# Fitting a nanobody to an ADP ribosyltransferase domain

The target is an ADP ribosyltransferase domain-containing protein from Actinopolyspora mortivallis. The site in question combines helices, strands and loops.

Target sequence: MALRRYVGEDASTINDTLRNGDAFDREYMSREVEHLRNALDNMPTPENPVVYRDLHVAPENLSKLLDRYVPGETVTEPGFTSASKDLPPEMFGDQPGFERVRMIIDEPKNAVDLEKLNPDEREVLWKNDHRFAVDEVTRDSDGNLKIRLTDVGQKGE

Starting nanobody, 121 residues: QVQLQESGGGLVQAGGSLRLSCAASGRTFSILSMGWFRQAPGTEREFVAAIIWSSGNTYYADSVKGRFTISIDKAKNTVYLQMNSLKPEDTAVYYCAAAARTFFGNTRDYWGQGTQVTVSS

Backbone model:
Amino acid sequence: MALRRYVGEDASTINDTLRNGDAFDREYMSREVEHLRNALDNMPTPENPVVYRDLHVAPENLSKLLDRYVPGETVTEPGFTSASKDLPPEMFGDQPGFERVRMIIDEPKNAVDLEKLNPDEREVLWKNDHRFAVDEVTRDSDGNLKIRLTDVGQKGE
Amino acid sequence: QVQLQESGGGLVQAGGSLRLSCAASGRTFSILSMGWFRQAPGTEREFVAAIIWSSGNTYYADSVKGRFTISIDKAKNTVYLQMNSLKPEDTAVYYCAAAARTFFGNTRDYWGQGTQVTVSS
């Protein structure tokens, strides 16, 4: 199955190209991106009302993140975005040197459910160029950044 | 998925030294940090030391500062814990832990199986 092959190192390369590559790099990868997009069309939709995406962001990159994730606006993610069905546990209290960001994504109706493919991680996945509405950006009492998102739809739709 | 393999535990007399190692393996990972926790019977697991993979910055529990040193070998995806001036209260199972990025940039934690350290008086 093409999706099982995707789970390897090719996924990291595809997303790096979509997020950081130039136009030539993205054009070179375009067939693989389209194959992956098509493979996702046959996957089930998650039943979960909320899913979670955790990021560890270097402090020097935090302002770039906050410039993109502005309450009341919509963000387009150029790469394929994953989230966990489970609220991830606290790491060993040790995110020193990183800003911990938790994205709380409501109504993941346009994601596909990858649990049967990789039950250990219980992930859902959106196609590249997916749009999310930014509902809230807050900090909890421990200083962790929380970003609440709602699944909107694909770019151009 | 990331797999962690500890080694270097054992029995040592008080005042002695041990060096723990933990090698990370697996395909789809980008290590963000590694560290050590310990748990003695009848107690909660406690933080010992951590190191940030990119910067090399280190963090220690107060109970081990000055006696333990955490370090990494990035080429081997390995973290080390040099334990000096060991005391009987350092007796515990020591667990390696790692924070790593999944395929699409989510973050997960991973744990080793543990290695026993016993410090006799």
């Amino acid at each position: 199955m093409a999706l099982r092959r995707y789970v390897g190192e090719d996924a990291s390369t595809i997303n790096d190209t979509l997020r950081n590559g130039d136009a030539f790099d993205r054009e070179y990868m375009s067939r693989e991106v389209e194959h992956l997009r098509n493979a996702l069309d046959n996957m089930p939709t998650p039943e979960n009302p909320v899913v979670y995406r955790d990021l560890h962001v270097a402090p020097e990159n935090l302002s770039k993140l906050l410039d993109r994730y502005v309450p009341g606006e919509t963000v387009t993610e150029p790469g394929f975005t994953s989230a966990s069905k489970d609220l991830p546990p606290e790491m060993f209290g040790d995110q020193p040197g990183f800003e911990r960001v938790r994205m709380i994504i409501d109504e993941p109706k346009n994601a596909v459910d990858l649990e049967k493919l990789n039950p250990d991680e219980r992930e859902v996945l959106w196609k590249n160029d997916h749009r999310f509405a930014v509902d809230e950006v807050t900090r909890d009492s421990d200083g962790n950044l929380k970003i609440r998102l709602t699944d909107v739809g694909q770019k151009g739709e | 998925q990331v797999q962690l393999q500890e080694s270097g535990g054992g029995l040592v007399q008080a005042g002695g030294s041990l060096r723990l190692s933990c090698a990370a393996s697996g395909r789809t990972f980008s290590i963000l940090s590694m560290g050590w926790f310990r748990q003695a019977p009848g107690t909660e697991r406690e933080f010992v030391a951590a190191i940030i993979w990119s910067s090399g910055n280190t963090y220690y529990a107060d109970s081990v500062k000055g006696r333990f040193t955490i370090s990494i070998d990035k080429a081997k995806n390995t973290v080390y814990l040099q334990m000096n001036s060991l005391k009987p209260e350092d007796t515990a199972v020591y667990y390696c832990a790692a924070a790593a990025r999944t395929f699409f940039g989510n973050t997960r934690d991973y744990w080793g199986q543990g290695t026993q350290v016993t410090v006799s008086s």

Every structure and binding effect here is computed rather than measured. Numbering is sequential along each chain, not an antibody scheme, and residues belong to the nanobody unless marked as the target's. Each design mutates the best so far, the incumbent, and is judged against it.

## The CDR3 and CDR1 loops

Q: What is your verdict on A99->G in CDR3: help, hindrance or neither?

A: A predicted hindrance. Glycine may loosen the loop, but neither this design nor the start has a reliable placement on the target, so contacts offer no explanation.

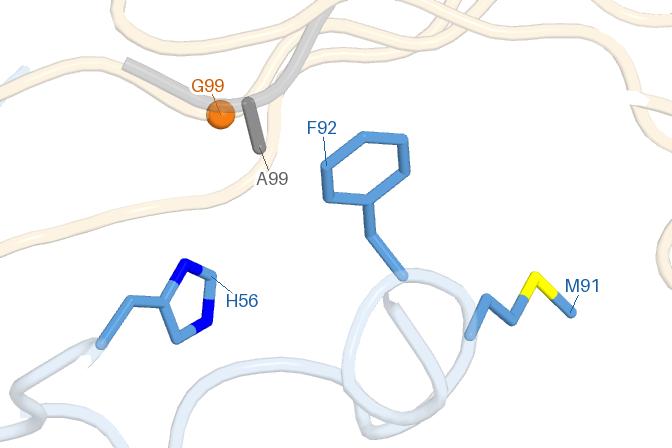
A99->G near target H56, M91 and F92, with old side chains gray, new ones orange and target residues blue. Only one of the repeated predictions is pictured each time, with dashes for its possible hydrogen bonds; some don't hold up in repeat predictions, and the text doesn't count them.

Q: A98->P/R108->K, both in CDR3: good idea or bad for binding?

A: Bad idea; predicted binding drops. Proline restricts the backbone and lysine keeps the charge, but without a settled pose we cannot blame either.

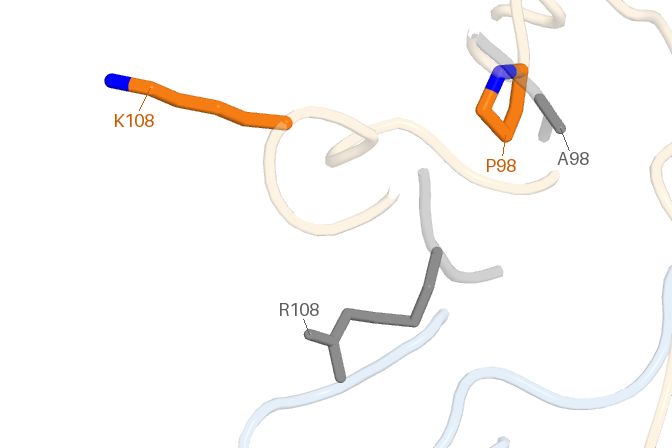
A98->P/R108->K, with the old binder overlaid on the new pose and no target residue close enough to draw.

Q: Quick check on L32->I/T107->V, in CDR1 and CDR3: gain, loss or wash?

A: A predicted wash. Moving a branch and replacing a hydroxyl with a methyl leave the placement uncertain.

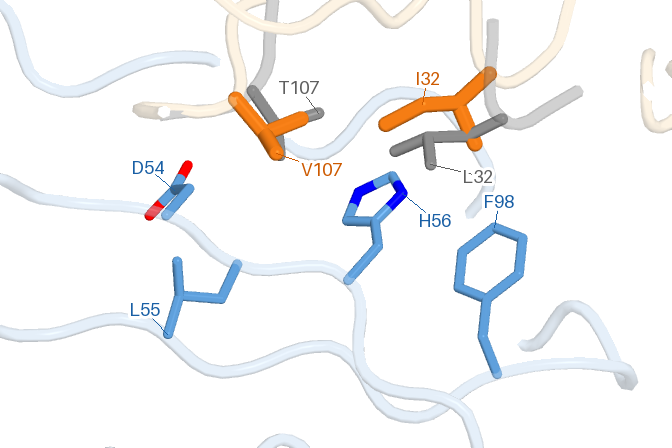
L32->I/T107->V near target D54, L55, H56 and F98.

Q: L32->I/S33->T in CDR1: keep or toss?

A: Either; modelled binding is about the same. These two conservative mutations produce no dependable pose, and the incumbent stays.

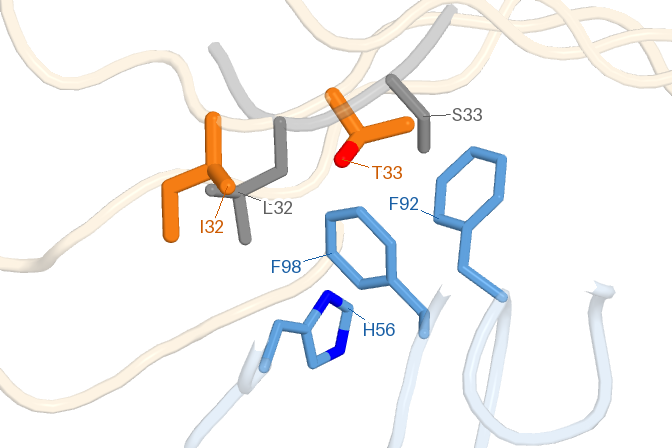
L32->I/S33->T near target H56, F92 and F98.

Q: Would you call S33->I a help, a hindrance or neither?

A: Neither, by prediction. A larger, hydrophobic side chain here does not settle the nanobody by itself.

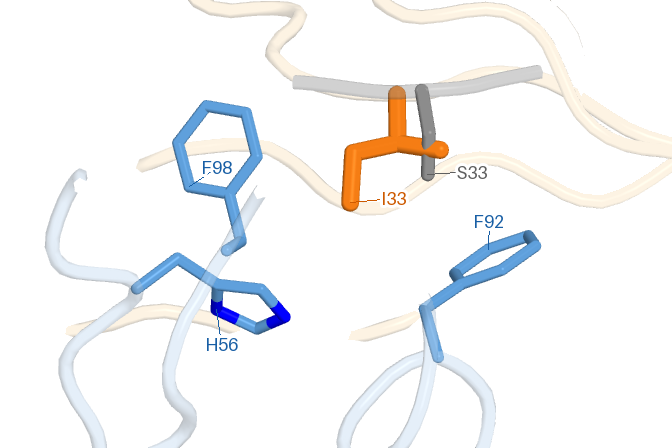
S33->I near target H56, F92 and F98.

Q: Back in CDR3, is A99->E a good idea or a bad one?

A: Neither, really; computed binding holds steady. The added negative charge leaves the pose unresolved, and the start remains the incumbent.

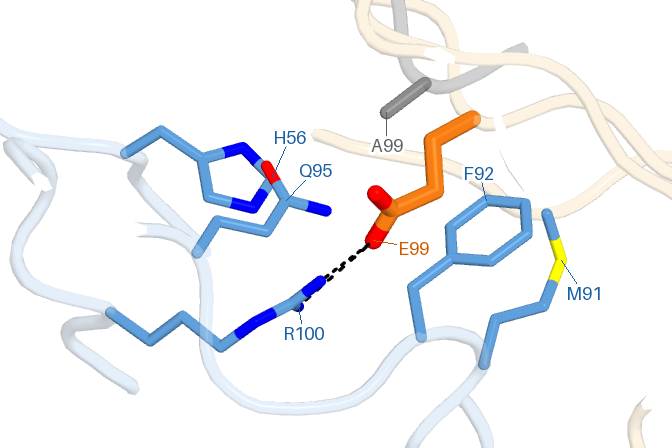
A99->E near target M91, F92 and R100.

## CDR3 and its surroundings

Q: A99->E/F103->I/T107->V: gain, loss or wash?

A: A predicted gain, and our new incumbent. A credible pose appears. E99 forms a salt bridge with target R100 and rests against target M91 and F92, while I103 meets the target's helical V7 and G8. V107 lies along target D54, L55 and H56, hydrogen bonding backbone to backbone with the aspartate.

Valine favors extended backbones, which may suit this strand pairing. Yet A99->E alone and T107->V with L32->I make little difference, and F103->I is never tested alone, so credit goes to the combination.

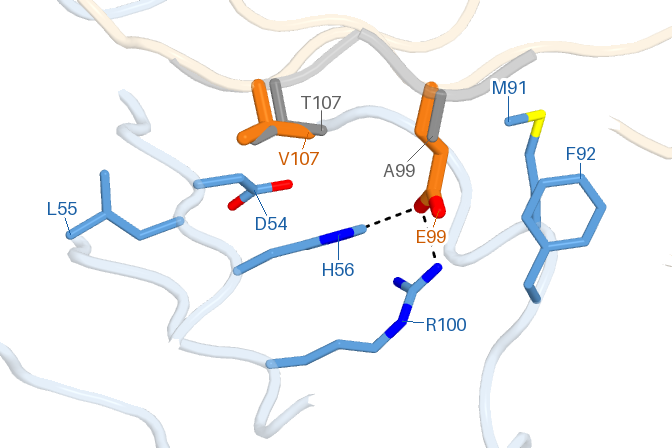
A99->E/T107->V near target D54, L55, H56, F92 and R100.

Q: R108->N: keep or toss, binding-wise?

A: Toss; predicted binding worsens sharply. R108 lies against target E121, forming a salt bridge and a hydrogen bond to its backbone. Shorter, neutral asparagine presumably cannot replace that grip, and the pose becomes unreliable.

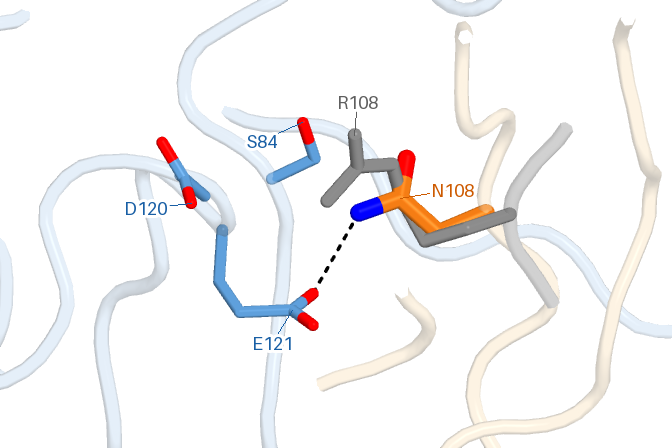
R108->N near target S84, D120 and E121.

Q: Your verdict on A50->Y/I103->V/Y110->E: help, hindrance or neither?

A: A computed hindrance, with no clear placement. In the incumbent, CDR2's A50 touches target F92, I103 touches target V7 and G8, and Y110 hydrogen bonds to target E121. Tyrosine might crowd the first contact, valine weaken the second, and glutamate repel the last partner; we cannot separate these effects.

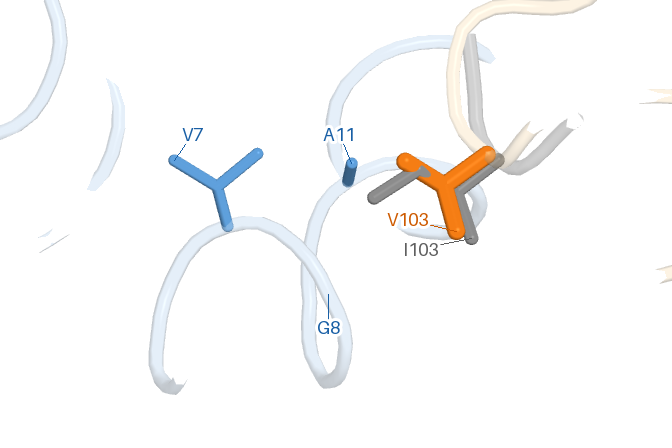
I103->V near target V7, G8 and A11.

Q: How about D109->Q: good idea or bad?

A: Good idea; predicted affinity rises, and the mutation stays. Like the aspartate, Q109 sits against target P89 and M91, nonpolar neighbors that probably prefer a neutral amide to a charge. Elsewhere, A97 now reaches target F92 and R108 reaches target S84.

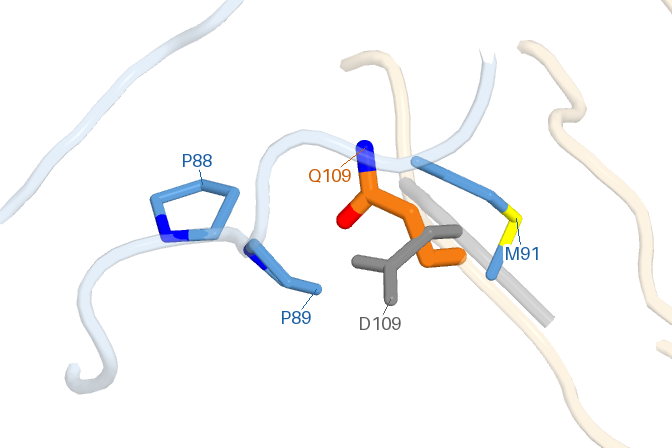
D109->Q near target P88, P89 and M91.

Q: Quick check on T102->V/F104->L/G105->R: gain, loss or wash?

A: A large predicted loss, and the pose turns uncertain. The incumbent's F104 nestles among target V7, A11, F80, S82 and L125, its backbone hydrogen bonding to target R53. T102 only grazes target S82, E121 and E123, and G105 skims target R53 to L55. Leucine may underfill the pocket, or arginine may not fit where glycine does, but no mutation is isolated.

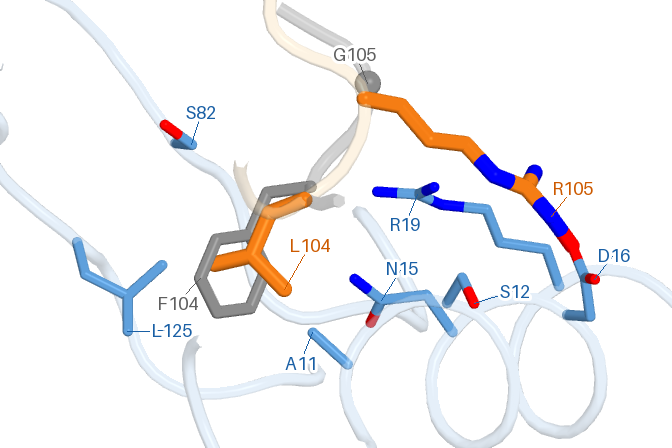
F104->L/G105->R near target A11, R19, S82 and L125.

## CDR2 and CDR3

Q: I52->W in CDR2: keep or toss?

A: Keep; modelled binding improves, giving a new incumbent. I52 reaches only target Q95, whereas W52 spans target H56, D94 and Q95. The broad ring apparently more than compensates for V107 losing touch with target H56.

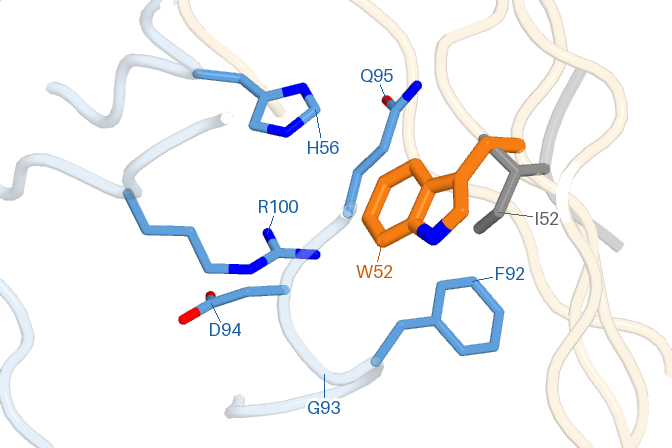
I52->W near target H56, D94 and Q95.

Q: Is W52->I/I103->L a help, a hindrance or neither?

A: A predicted hindrance. Position 52 retreats to target Q95 alone, although V107 regains target H56. I103, by now against target V7 and A11, gives way to a leucine touching only target G8. Undoing the tryptophan probably costs something; leucine's share is unknown.

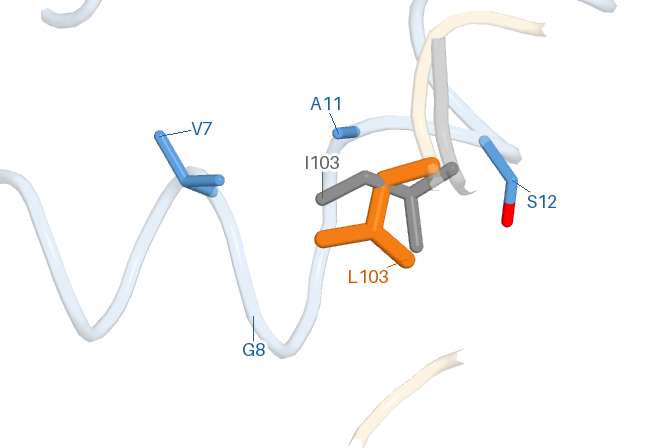
I103->L near target V7, G8 and A11.

Q: A97->K/I103->T in CDR3: good idea or bad?

A: Bad idea; expected binding falls steeply, leaving no trustworthy pose. A97 sits against target M91 and F92, and I103 against target V7 and A11. A long charged side chain and a small polar one both seem ill suited to these greasy patches, though either could dominate.

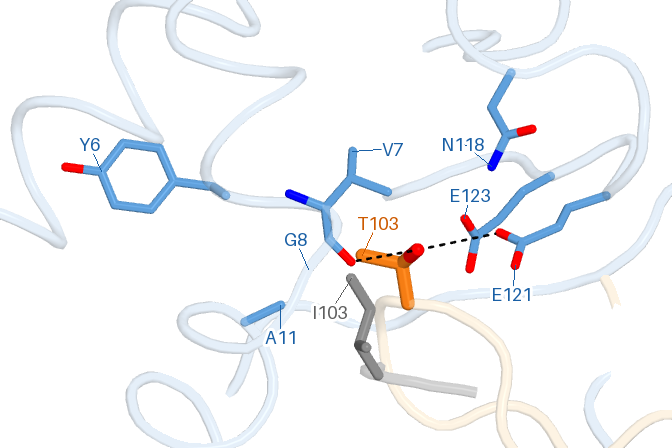
I103->T near target V7, G8 and A11.

Q: And T102->E: gain, loss or wash?

A: A computed gain, carried forward. Where threonine merely brushes the surface, the longer glutamate hydrogen bonds to target S82, and N106 gains a hydrogen bond to target S84. These seem to outweigh the like charge of nearby target E123 and the contacts given up: A97 with target F92, R108 with target S84, and Y110's hydrogen bond to target E121.

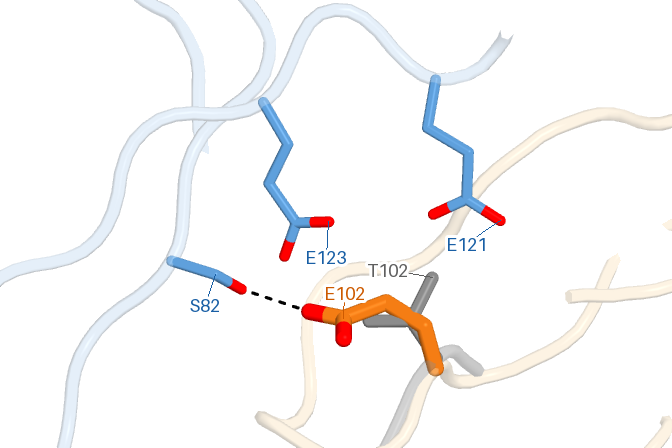
T102->E near target S82, E121 and E123.

## Around the target's P88 to Q95 loop

Q: S54->R in CDR2: keep or toss?

A: Either; predicted binding is essentially unaffected, so the incumbent stands. Serine scarcely reaches target Q95, and arginine finds no lasting partner, suggesting a peripheral position.

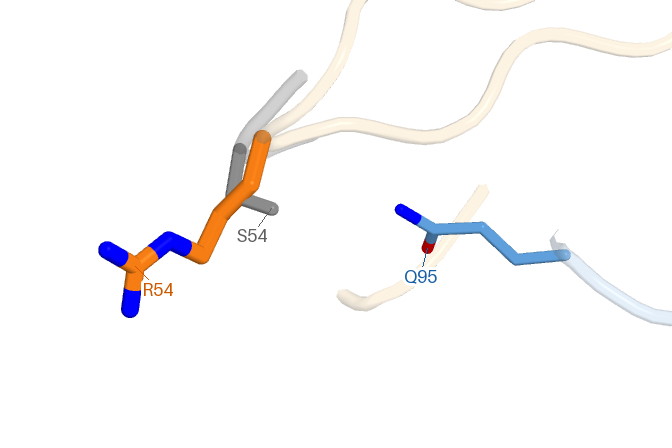
S54->R near target Q95.

Q: Your verdict on T28->S/L32->I/Q109->T, across CDR1 and CDR3: help, hindrance or neither?

A: A modelled hindrance. Position 28 goes from no stable contact to grazing target G8 and E9, and position 32 stays against target H56. T109 keeps target P89 but loses target M91, which A97 also loses, while framework F47 leaves target F92. New contacts, W52 with target R100 and Y59 with target D94, apparently cannot repay the thinner hydrophobic coverage, though no single mutation can be blamed.

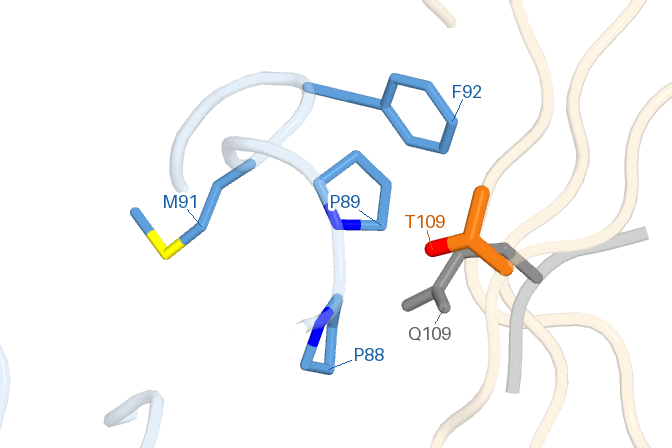
Q109->T near target P89, M91 and F92.

Q: S33->I/N57->S, in CDR1 and CDR2: good idea or bad?

A: Good idea; predicted affinity rises, and both stay. Position 33 touches target F92 before and after, and A97 regains that ring. Position 57 has no persistent contact either way. Isoleucine plausibly suits an aromatic neighbor better than serine does, but it makes little difference in the starting design, and N57->S may contribute.

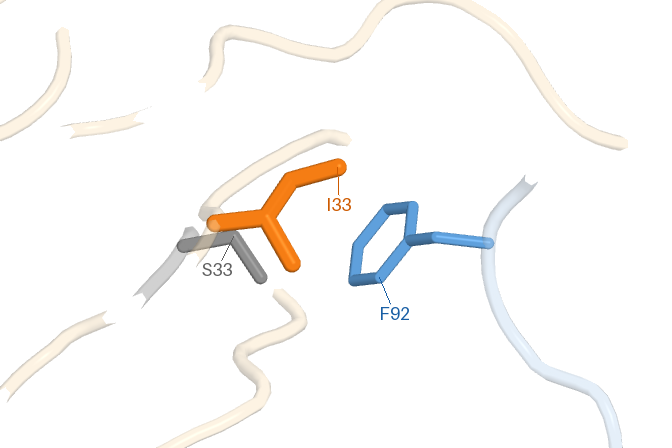
S33->I beside target F92.

## The whole interface

The best design carries S33->I/I52->W/N57->S/A99->E/T102->E/F103->I/T107->V/D109->Q. It is predicted to bind far better than the start, with a confidently modelled interface.

Final sequence: QVQLQESGGGLVQAGGSLRLSCAASGRTFSILIMGWFRQAPGTEREFVAAIWWSSGSTYYADSVKGRFTISIDKAKNTVYLQMNSLKPEDTAVYYCAAEAREIFGNVRQYWGQGTQVTVSS

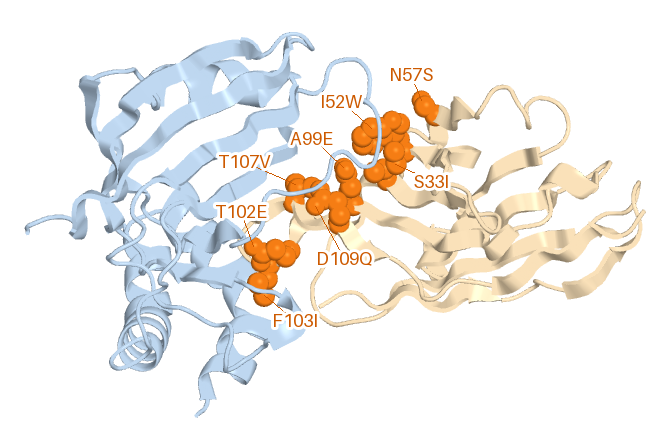
The final complex, with the target pale blue, the binder pale orange and side chains that differ from the start as orange spheres.

So what does this target want? The predictions favor largely nonpolar cover for target M91 and F92: I33, small alanines at 50 and 97, and the framework aromatics F37, F47 and W111. Neutral glutamine suits 109, and a broad tryptophan at 52 spans target H56, D94 and Q95.

Along CDR3, they favor hydrophobic I103 and aromatic F104 against target V7 and A11, and V107 paired with the strand at target D54. Polar anchors complete the fit: E99 to target R100, E102 to target S82, and especially the long, positive R108 to target E121.

They argue against asparagine at 108 and against returning to a smaller side chain at 52 or aspartate at 109. More tentatively, since these mutations come in groups, they discourage bulk at 50, long charged residues at 97 or 105, an acid at 110, threonine at 109, and replacing I103 or F104.